Reading a nanobody interface against a YciI family protein

The target, a YciI family protein from Weeksellaceae, or possibly one domain of it: MKYFIVNYTHPDEEGWKKFLQPHIDFLVDCVSKGYIYSSGPIMDSNVRSAMIIFSVESKAEAERLISEDPYTIHGQVGSCTIFEWTPLFGIMSNGTNEIPQELIS

The starting binder, a 119-residue nanobody: QVQLVESGGGLVQAGGTLKLSCAASGSISSFLAMAWYRQAPGKQRELVASIYSGSTTKYADSVKGRFTISKDNAENTLYLRMNSLKPEDTAVYYCKAIILPDQRVYDYWGQGTQVTVSS

Structure prediction before any mutation:
């Protein structure tokens, strides 16, 4: 199991609002299937934005989920970045609270 | 840039069958999604069917059980097989492709193909 941080932008505010409920329904479905580690709006950005952290087996699986988001098919995603992430430290993390040696070499 | 060219439209009697094609200039195996939309005169363009990178498909309620979306990655072509056609299916049908080549989502549209269903 791997984690993927996805950041969306929604430059069309009216389009964002129009498809918000279908997007919420998609997120709820993903949560029920164990695909979402955490998700929420980015509050201090110039452009309406959100972060979704997927918990899936591969980057291809994260991309599949992005493709199925109603925002994607309805043209409401501007920027979309995807990075593999490893939770090591933090309250929400099930990590070791230490840095593995292979990340330092 | 992705170019999309629809074909296969025409005039057909109610109850008939048509198969639409959308030839893409890029490798569709790398696309996030492809879809068929339609627009009847005086109406807004509506989503008809979509196919996603994991091969999941979705359909508008008005076409479920009658239409089938599919793709051929080797031929870079999207298809819409339309069975049991009704006059209310009369519209211009558009192909759409959605890609994420780096950090940005791009939507590309074809020019459309006319489908006319007569009673």
């Amino acid at each position: 199991m791997k984690y993927f941080i996805v950041n969306y932008t929604h430059p069309d505010e009216e389009g964002w609002k129009k498809f918000l409920q279908p997007h919420i329904d998609f997120l709820v479905d993903c949560v029920s299937k164990g695909y979402i580690y955490s998700s929420g709006p980015i509050m201090d950005s110039n452009v309406r934005s959100a972060m979704i952290i997927f918990s899936v087996e591969s980057k291809a699986e994260a991309e599949r989920l992005i493709s199925e988001d109603p925002y994607t098919i309805h043209g409401q995603v501007g920027s979309c970045t995807i990075f593999e992430w490893t939770p090591l430290f933090g309250i929400m993390s099930n990590g070791t609270n230490e840095i593995p040696q292979e990340l330092i070499s | 840039q992705v170019q999309l060219v629809e074909s296969g439209g025409g005039l057909v009697q109610a109850g008939g069958t048509l198969k639409l094609s959308c030839a893409a200039s890029g490798s569709i195996s790398s696309f996030l999604a492809m879809a068929w939309y339609r627009q009847a005169p005086g109406k807004q363009r509506e989503l008809v069917a979509s196919i996603y990178s994991g091969s999941t498909t979705k359909y508008a309620d008005s076409v479920k059980g009658r239409f089938t979306i599919s793709k051929d990655n080797a031929e870079n072509t999207l298809y819409l097989r339309m069975n049991s056609l009704k006059p209310e299916d009369t519209a211009v049908y558009y192909c759409k492709a959605i890609i994420l080549p780096d950090q940005r989502v791009y939507d590309y549209w074809g020019q459309g193909t006319q489908v006319t269903v007569s009673s």

The site on the target includes a helical stretch between Glu63 and His74, the loop residues Gly75 and Val77, and a strand from Gly78 to Ile82. The binder's CDR3 runs along the strand, CDR1 and CDR2 meet the helical part, and framework residues Tyr37 and Leu47 contact target Ile73. Numbering is sequential along each chain and follows no antibody scheme.

All structures and outcomes here are model predictions, and none has been measured. Each variant is built on and compared with the incumbent, the best design so far.

The first variant carries p.Ile99Asp, and the binder is now predicted to bind less readily. Ile99, in CDR3, has no stable contact with the target, yet the variant cannot be placed reliably. Contacts do not explain this, though a charge here may unsettle the loop. The starting design stays.

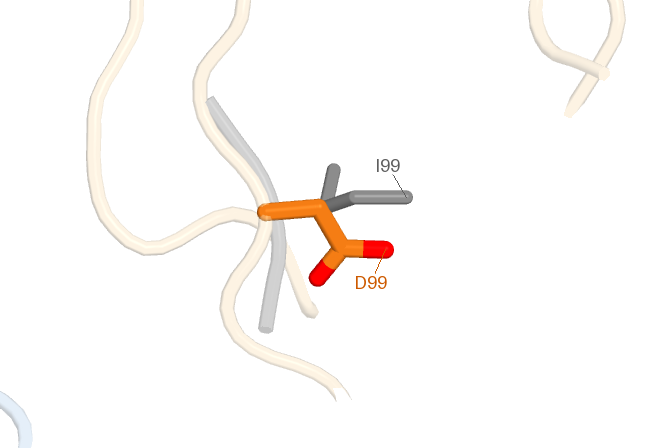
The p.Ile99Asp variant laid onto the earlier pose, with the old side chain gray and the new one orange; target residues, blue in close-ups, are too distant to be drawn. Throughout, dashed lines are the polar contacts of just the one model drawn; the text follows the consensus of the predictions, so the two can differ.

With p.Leu100Trp, the binder's predicted hold on the target tightens. This CDR3 leucine touches only target Cys80. Tryptophan also reaches Glu63, Ile66, Thr81 and Ile82, and hydrogen-bonds to the Cys80 backbone. Its broad ring probably suits the span between helix and strand, and it offers an NH donor that leucine lacks. This variant becomes the incumbent.

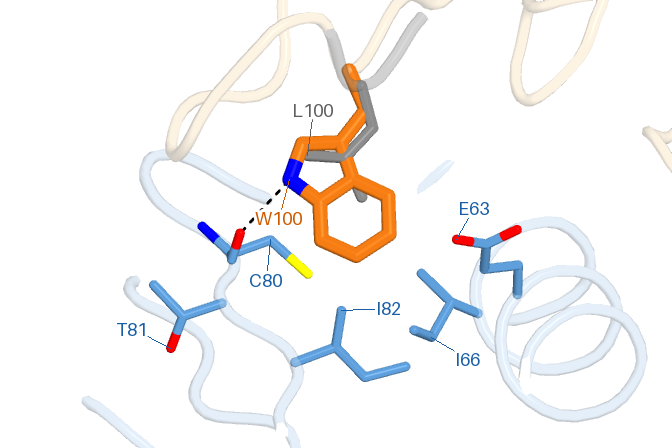
p.Leu100Trp with target Glu63, Ile66, Cys80, Thr81 and Ile82.

Following p.Leu32Trp, the binder is expected to bind less tightly. In CDR1, Leu32 rests against target Ser67, whereas tryptophan covers Ile66, Ser67, Thr72 and Cys80 and hydrogen-bonds to the Glu63 backbone. Binder Ala35 and Val105 gain contacts too, but Tyr52 loses target Ile73 and Trp100 loses target Ile66. The ring may disturb its neighbors at a cost that outweighs the added surface. It is not kept.

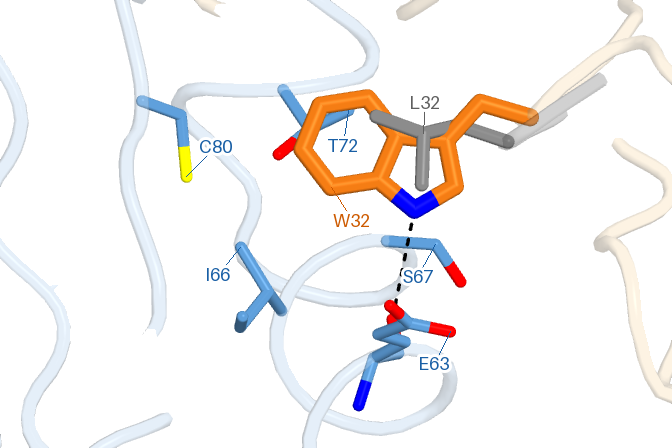
p.Leu32Trp with target Glu63, Ile66, Ser67, Thr72 and Cys80.

By the model's reckoning, the variant with p.Ser50Asn and p.Thr56Pro is a much weaker binder than the incumbent. In CDR2, Ser50 lies against target Ile73 and Thr56 hydrogen-bonds to target Glu68. No dependable pose remains. Asparagine may crowd Ile73, and proline lacks threonine's hydroxyl, but the effects cannot be separated. Both are dropped.

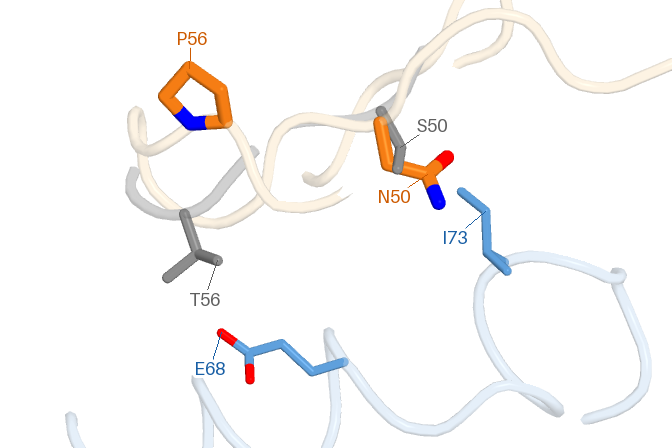
p.Ser50Asn and p.Thr56Pro laid onto the earlier pose, with target Glu68 and Ile73.

When p.Gln103His is introduced, the modelled complex is far weaker. Gln103, in CDR3, pairs its backbone with target Cys80 and leans on Thr81. Histidine could make the same backbone bond, so the uncertain placement of this variant suggests that a stiff ring fits the strand less well than a flexible amide. Gln103 stays.

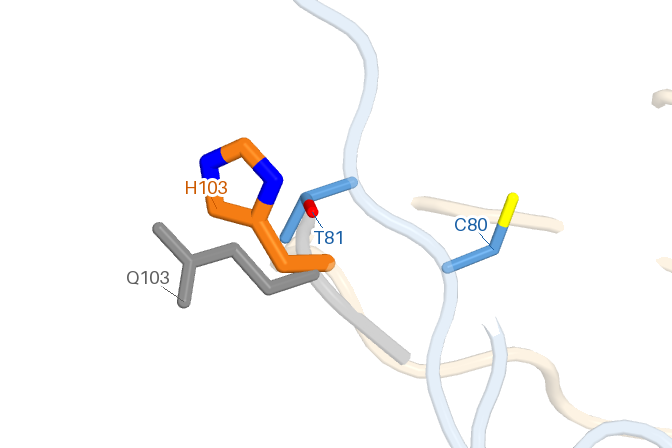
p.Gln103His with target Cys80 and Thr81.

Given p.Tyr52Phe and p.Trp100Ile, the binder is predicted to bind far less readily. Tyr52, in CDR2, lies across target Ser67, Glu68 and Ile73, while Trp100 bridges helix and strand. The pair removes a hydroxyl from one and the ring and its donor from the other. Either could account for the lack of a trustworthy pose, and neither is kept.

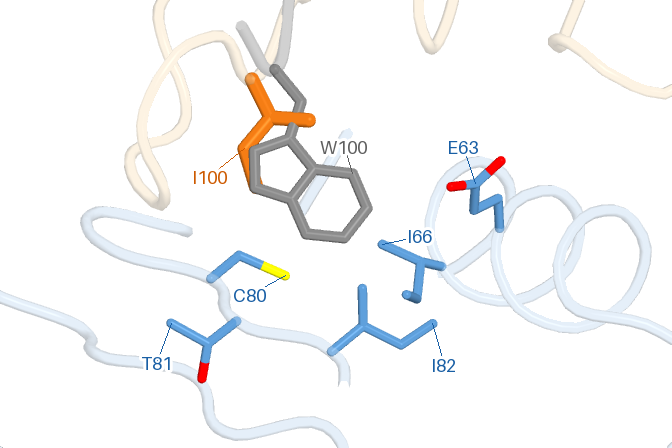
p.Trp100Ile laid onto the earlier pose, with target Glu63, Ile66, Cys80, Thr81 and Ile82.

With p.Leu32Ile, the predicted hold loosens sharply. Leucine touches target Ser67, but its isomer yields no reliable arrangement. Size and hydrophobicity hardly change, so branching next to the backbone may be what CDR1 accommodates poorly. The incumbent stands.

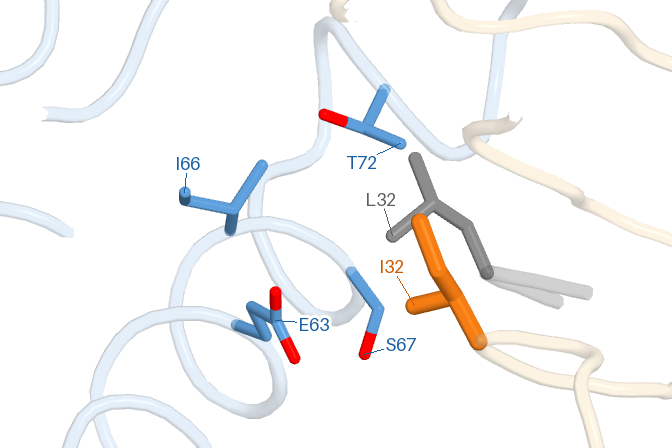
p.Leu32Ile with target Glu63, Ile66, Ser67 and Thr72.

Following p.Ser50Phe, the binder is expected to bind far less tightly, and the model cannot settle on a complex. A phenyl ring might seem a good partner for target Ile73, but serine already reaches that residue. Together with the asparagine variant, this suggests little spare room, and Ser50 is retained.

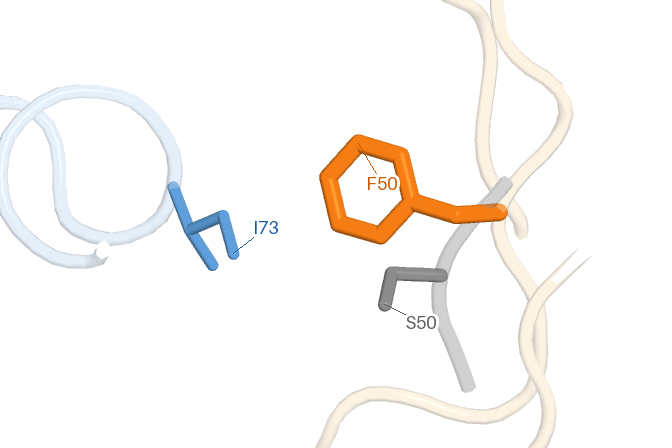
p.Ser50Phe with target Ile73.

The model rates the p.Tyr52Leu variant a much weaker binder than the incumbent. Tyrosine's contacts with target Ser67, Glu68 and Ile73 give way to an unresolved pose. Leucine is hydrophobic but shorter and not flat, and may fail to cover this surface. It is discarded.

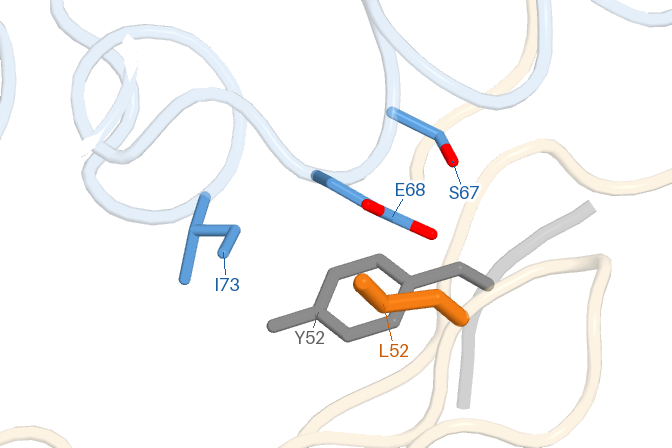
p.Tyr52Leu with target Ser67, Glu68 and Ile73.

When p.Tyr52Asn is introduced, the computed complex is far weaker. Asparagine offers polarity to the same target patch, but no ring, and again no convincing pose emerges. Neither a hydrophobic chain nor a small polar group seems sufficient, so Tyr52 stays.

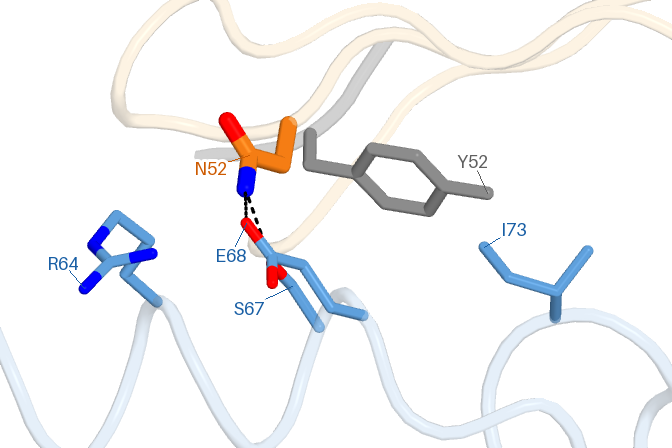
p.Tyr52Asn with target Arg64, Ser67, Glu68 and Ile73.

Carrying p.Ser53Leu, the binder is predicted to bind more readily. This CDR2 serine only grazes target Glu63, Arg64 and Ser67. Leucine settles against them, and its backbone hydrogen-bonds to Ser67. Glutamate and arginine have hydrocarbon stems beneath their charged tips, which probably give leucine a suitable surface. This variant is the new incumbent.

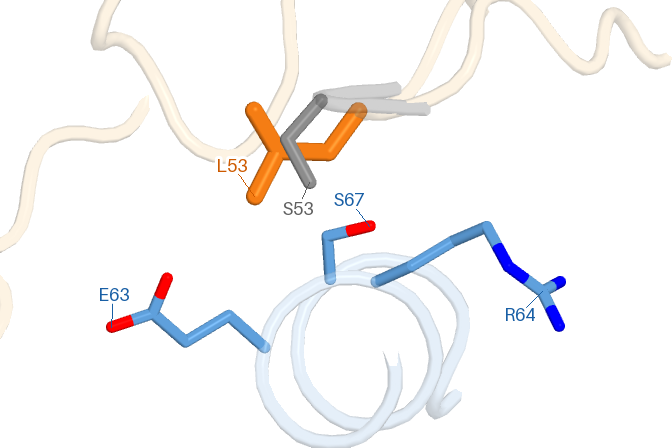
p.Ser53Leu with target Glu63, Arg64 and Ser67.

With p.Tyr52Trp and p.Lys96His, the modelled hold loosens greatly, leaving no credible pose. Tryptophan may be too wide for Tyr52's place on the target helix, and histidine may be too short to keep the hydrogen bond from CDR3 Lys96 to the target Ile73 backbone. Their shares are unknown, and both are dropped.

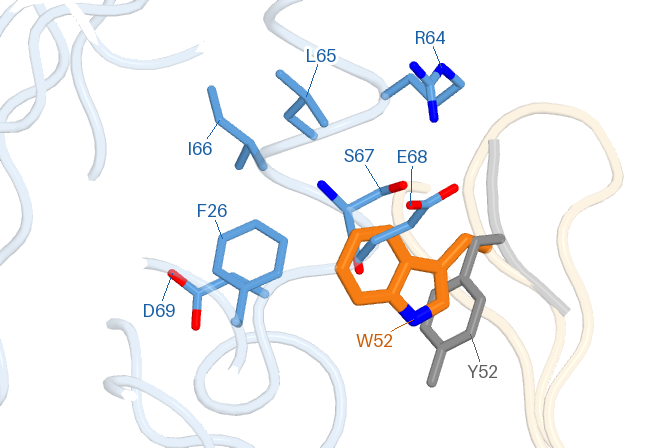
p.Tyr52Trp laid onto the earlier pose, with target Phe26 and Arg64 through Asp69.

Following p.Tyr52Phe and p.Arg104Lys, the binder is expected to bind far less tightly, and its position becomes uncertain. Arg104, in CDR3, only brushes target Gly78, Ser79 and Cys80, and lysine preserves its charge. Suspicion falls on the lost tyrosine hydroxyl, but phenylalanine has not been tested alone here. Neither mutation is kept.

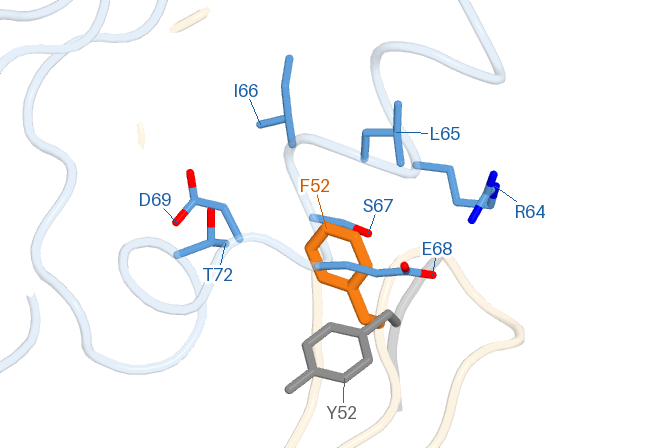
p.Tyr52Phe laid onto the earlier pose, with target Arg64 through Asp69 and Thr72.

By the model's reckoning, the variant with p.Leu32Ile and p.Arg104Thr is a far weaker binder than the incumbent. Leu32 now touches target Ser67 and Thr72, and Arg104 skims the target strand, but the variant has no secure placement. Isoleucine was already unfavorable alone, so little can be inferred about threonine. The incumbent stands.

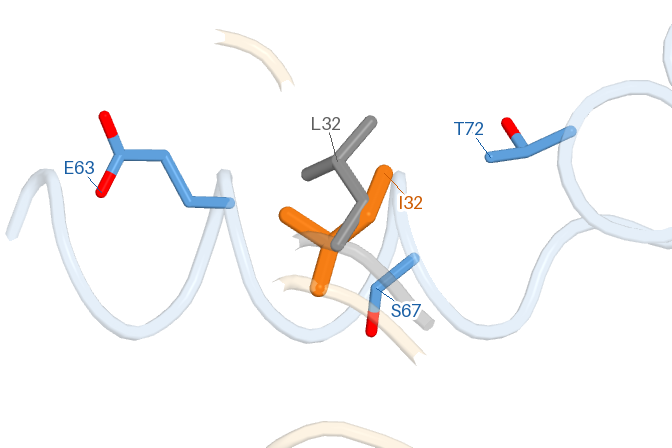
p.Leu32Ile with target Glu63, Ser67 and Thr72.

When p.Leu32Trp and p.Ile98Val are introduced, the predicted complex is much tighter. Trp32 extends leucine's contacts with target Ser67 and Thr72 to Ile66 and Cys80. In CDR3, the shorter Val98 keeps target Thr72 and releases Ile73. Binder Leu53 loses its backbone bond to Ser67, and Trp100 loses Ile66.

Why would Trp32 fare differently this time? Binder positions 32 and 98 both touch target Thr72, so valine may make room for the ring. However, valine is untested alone and Leu53 was absent from the earlier attempt, so the credit goes to the pair in this background. Both are carried forward.

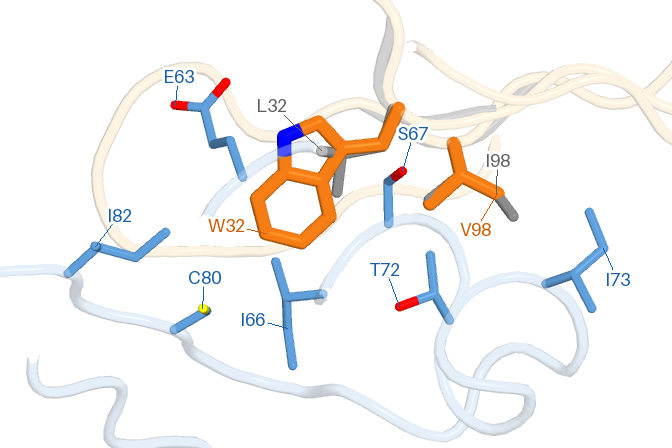
p.Leu32Trp and p.Ile98Val with target Glu63, Ile66, Ser67, Thr72, Ile73, Cys80 and Ile82.

With p.Asp102Asn, the binder is predicted to bind about as before. This CDR3 aspartate only just reaches target Cys80, and asparagine has no lasting contact. Binder Val98 also slips from target Thr72. The charge at this peripheral position seems to matter little, and the incumbent stays.

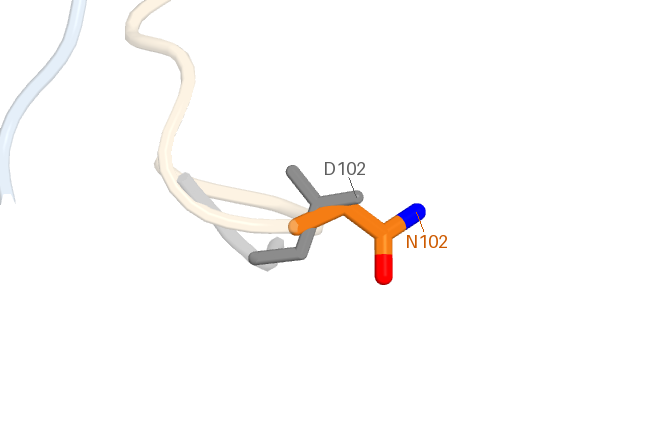
p.Asp102Asn, with no target residue near enough to be drawn.

The best design combines p.Leu32Trp, p.Ser53Leu, p.Ile98Val and p.Leu100Trp. It is predicted to bind far better than the start, with a confidently modelled interface.

Its sequence: QVQLVESGGGLVQAGGTLKLSCAASGSISSFWAMAWYRQAPGKQRELVASIYLGSTTKYADSVKGRFTISKDNAENTLYLRMNSLKPEDTAVYYCKAVIWPDQRVYDYWGQGTQVTVSS

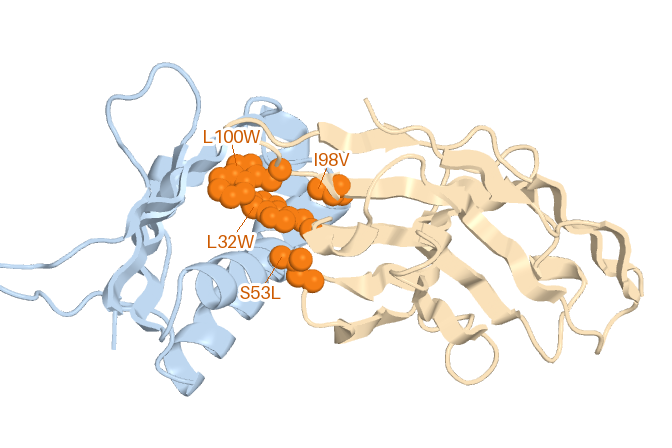
The final complex, with the target pale blue, the binder pale orange and the side chains that differ from the start as orange spheres.

For this target, the predictions favor large aromatics between helix and strand: binder Trp100 against Glu63, Cys80 and Ile82, and binder Trp32 against Ile66, Ser67, Thr72 and Cys80, the latter favored only in the company of Val98 and Leu53. Along the target helix, they favor hydrophobic leucine at binder position 53 and tyrosine at 52, with Thr56 hydrogen-bonding to target Glu68.

The preferred design surrounds target Ile73 with binder Ala35, Leu47, Ser50 and Tyr52, while Tyr37 and Lys96 hydrogen-bond to its backbone. Binder Gln103 and Val105 pair with the target strand through their backbones. The predictions argue against enlarging Ser50, replacing Tyr52, or placing isoleucine at 32, aspartate at 99 or histidine at 103. They also show that a mutation disfavored alone can be worth revisiting once its neighbors change.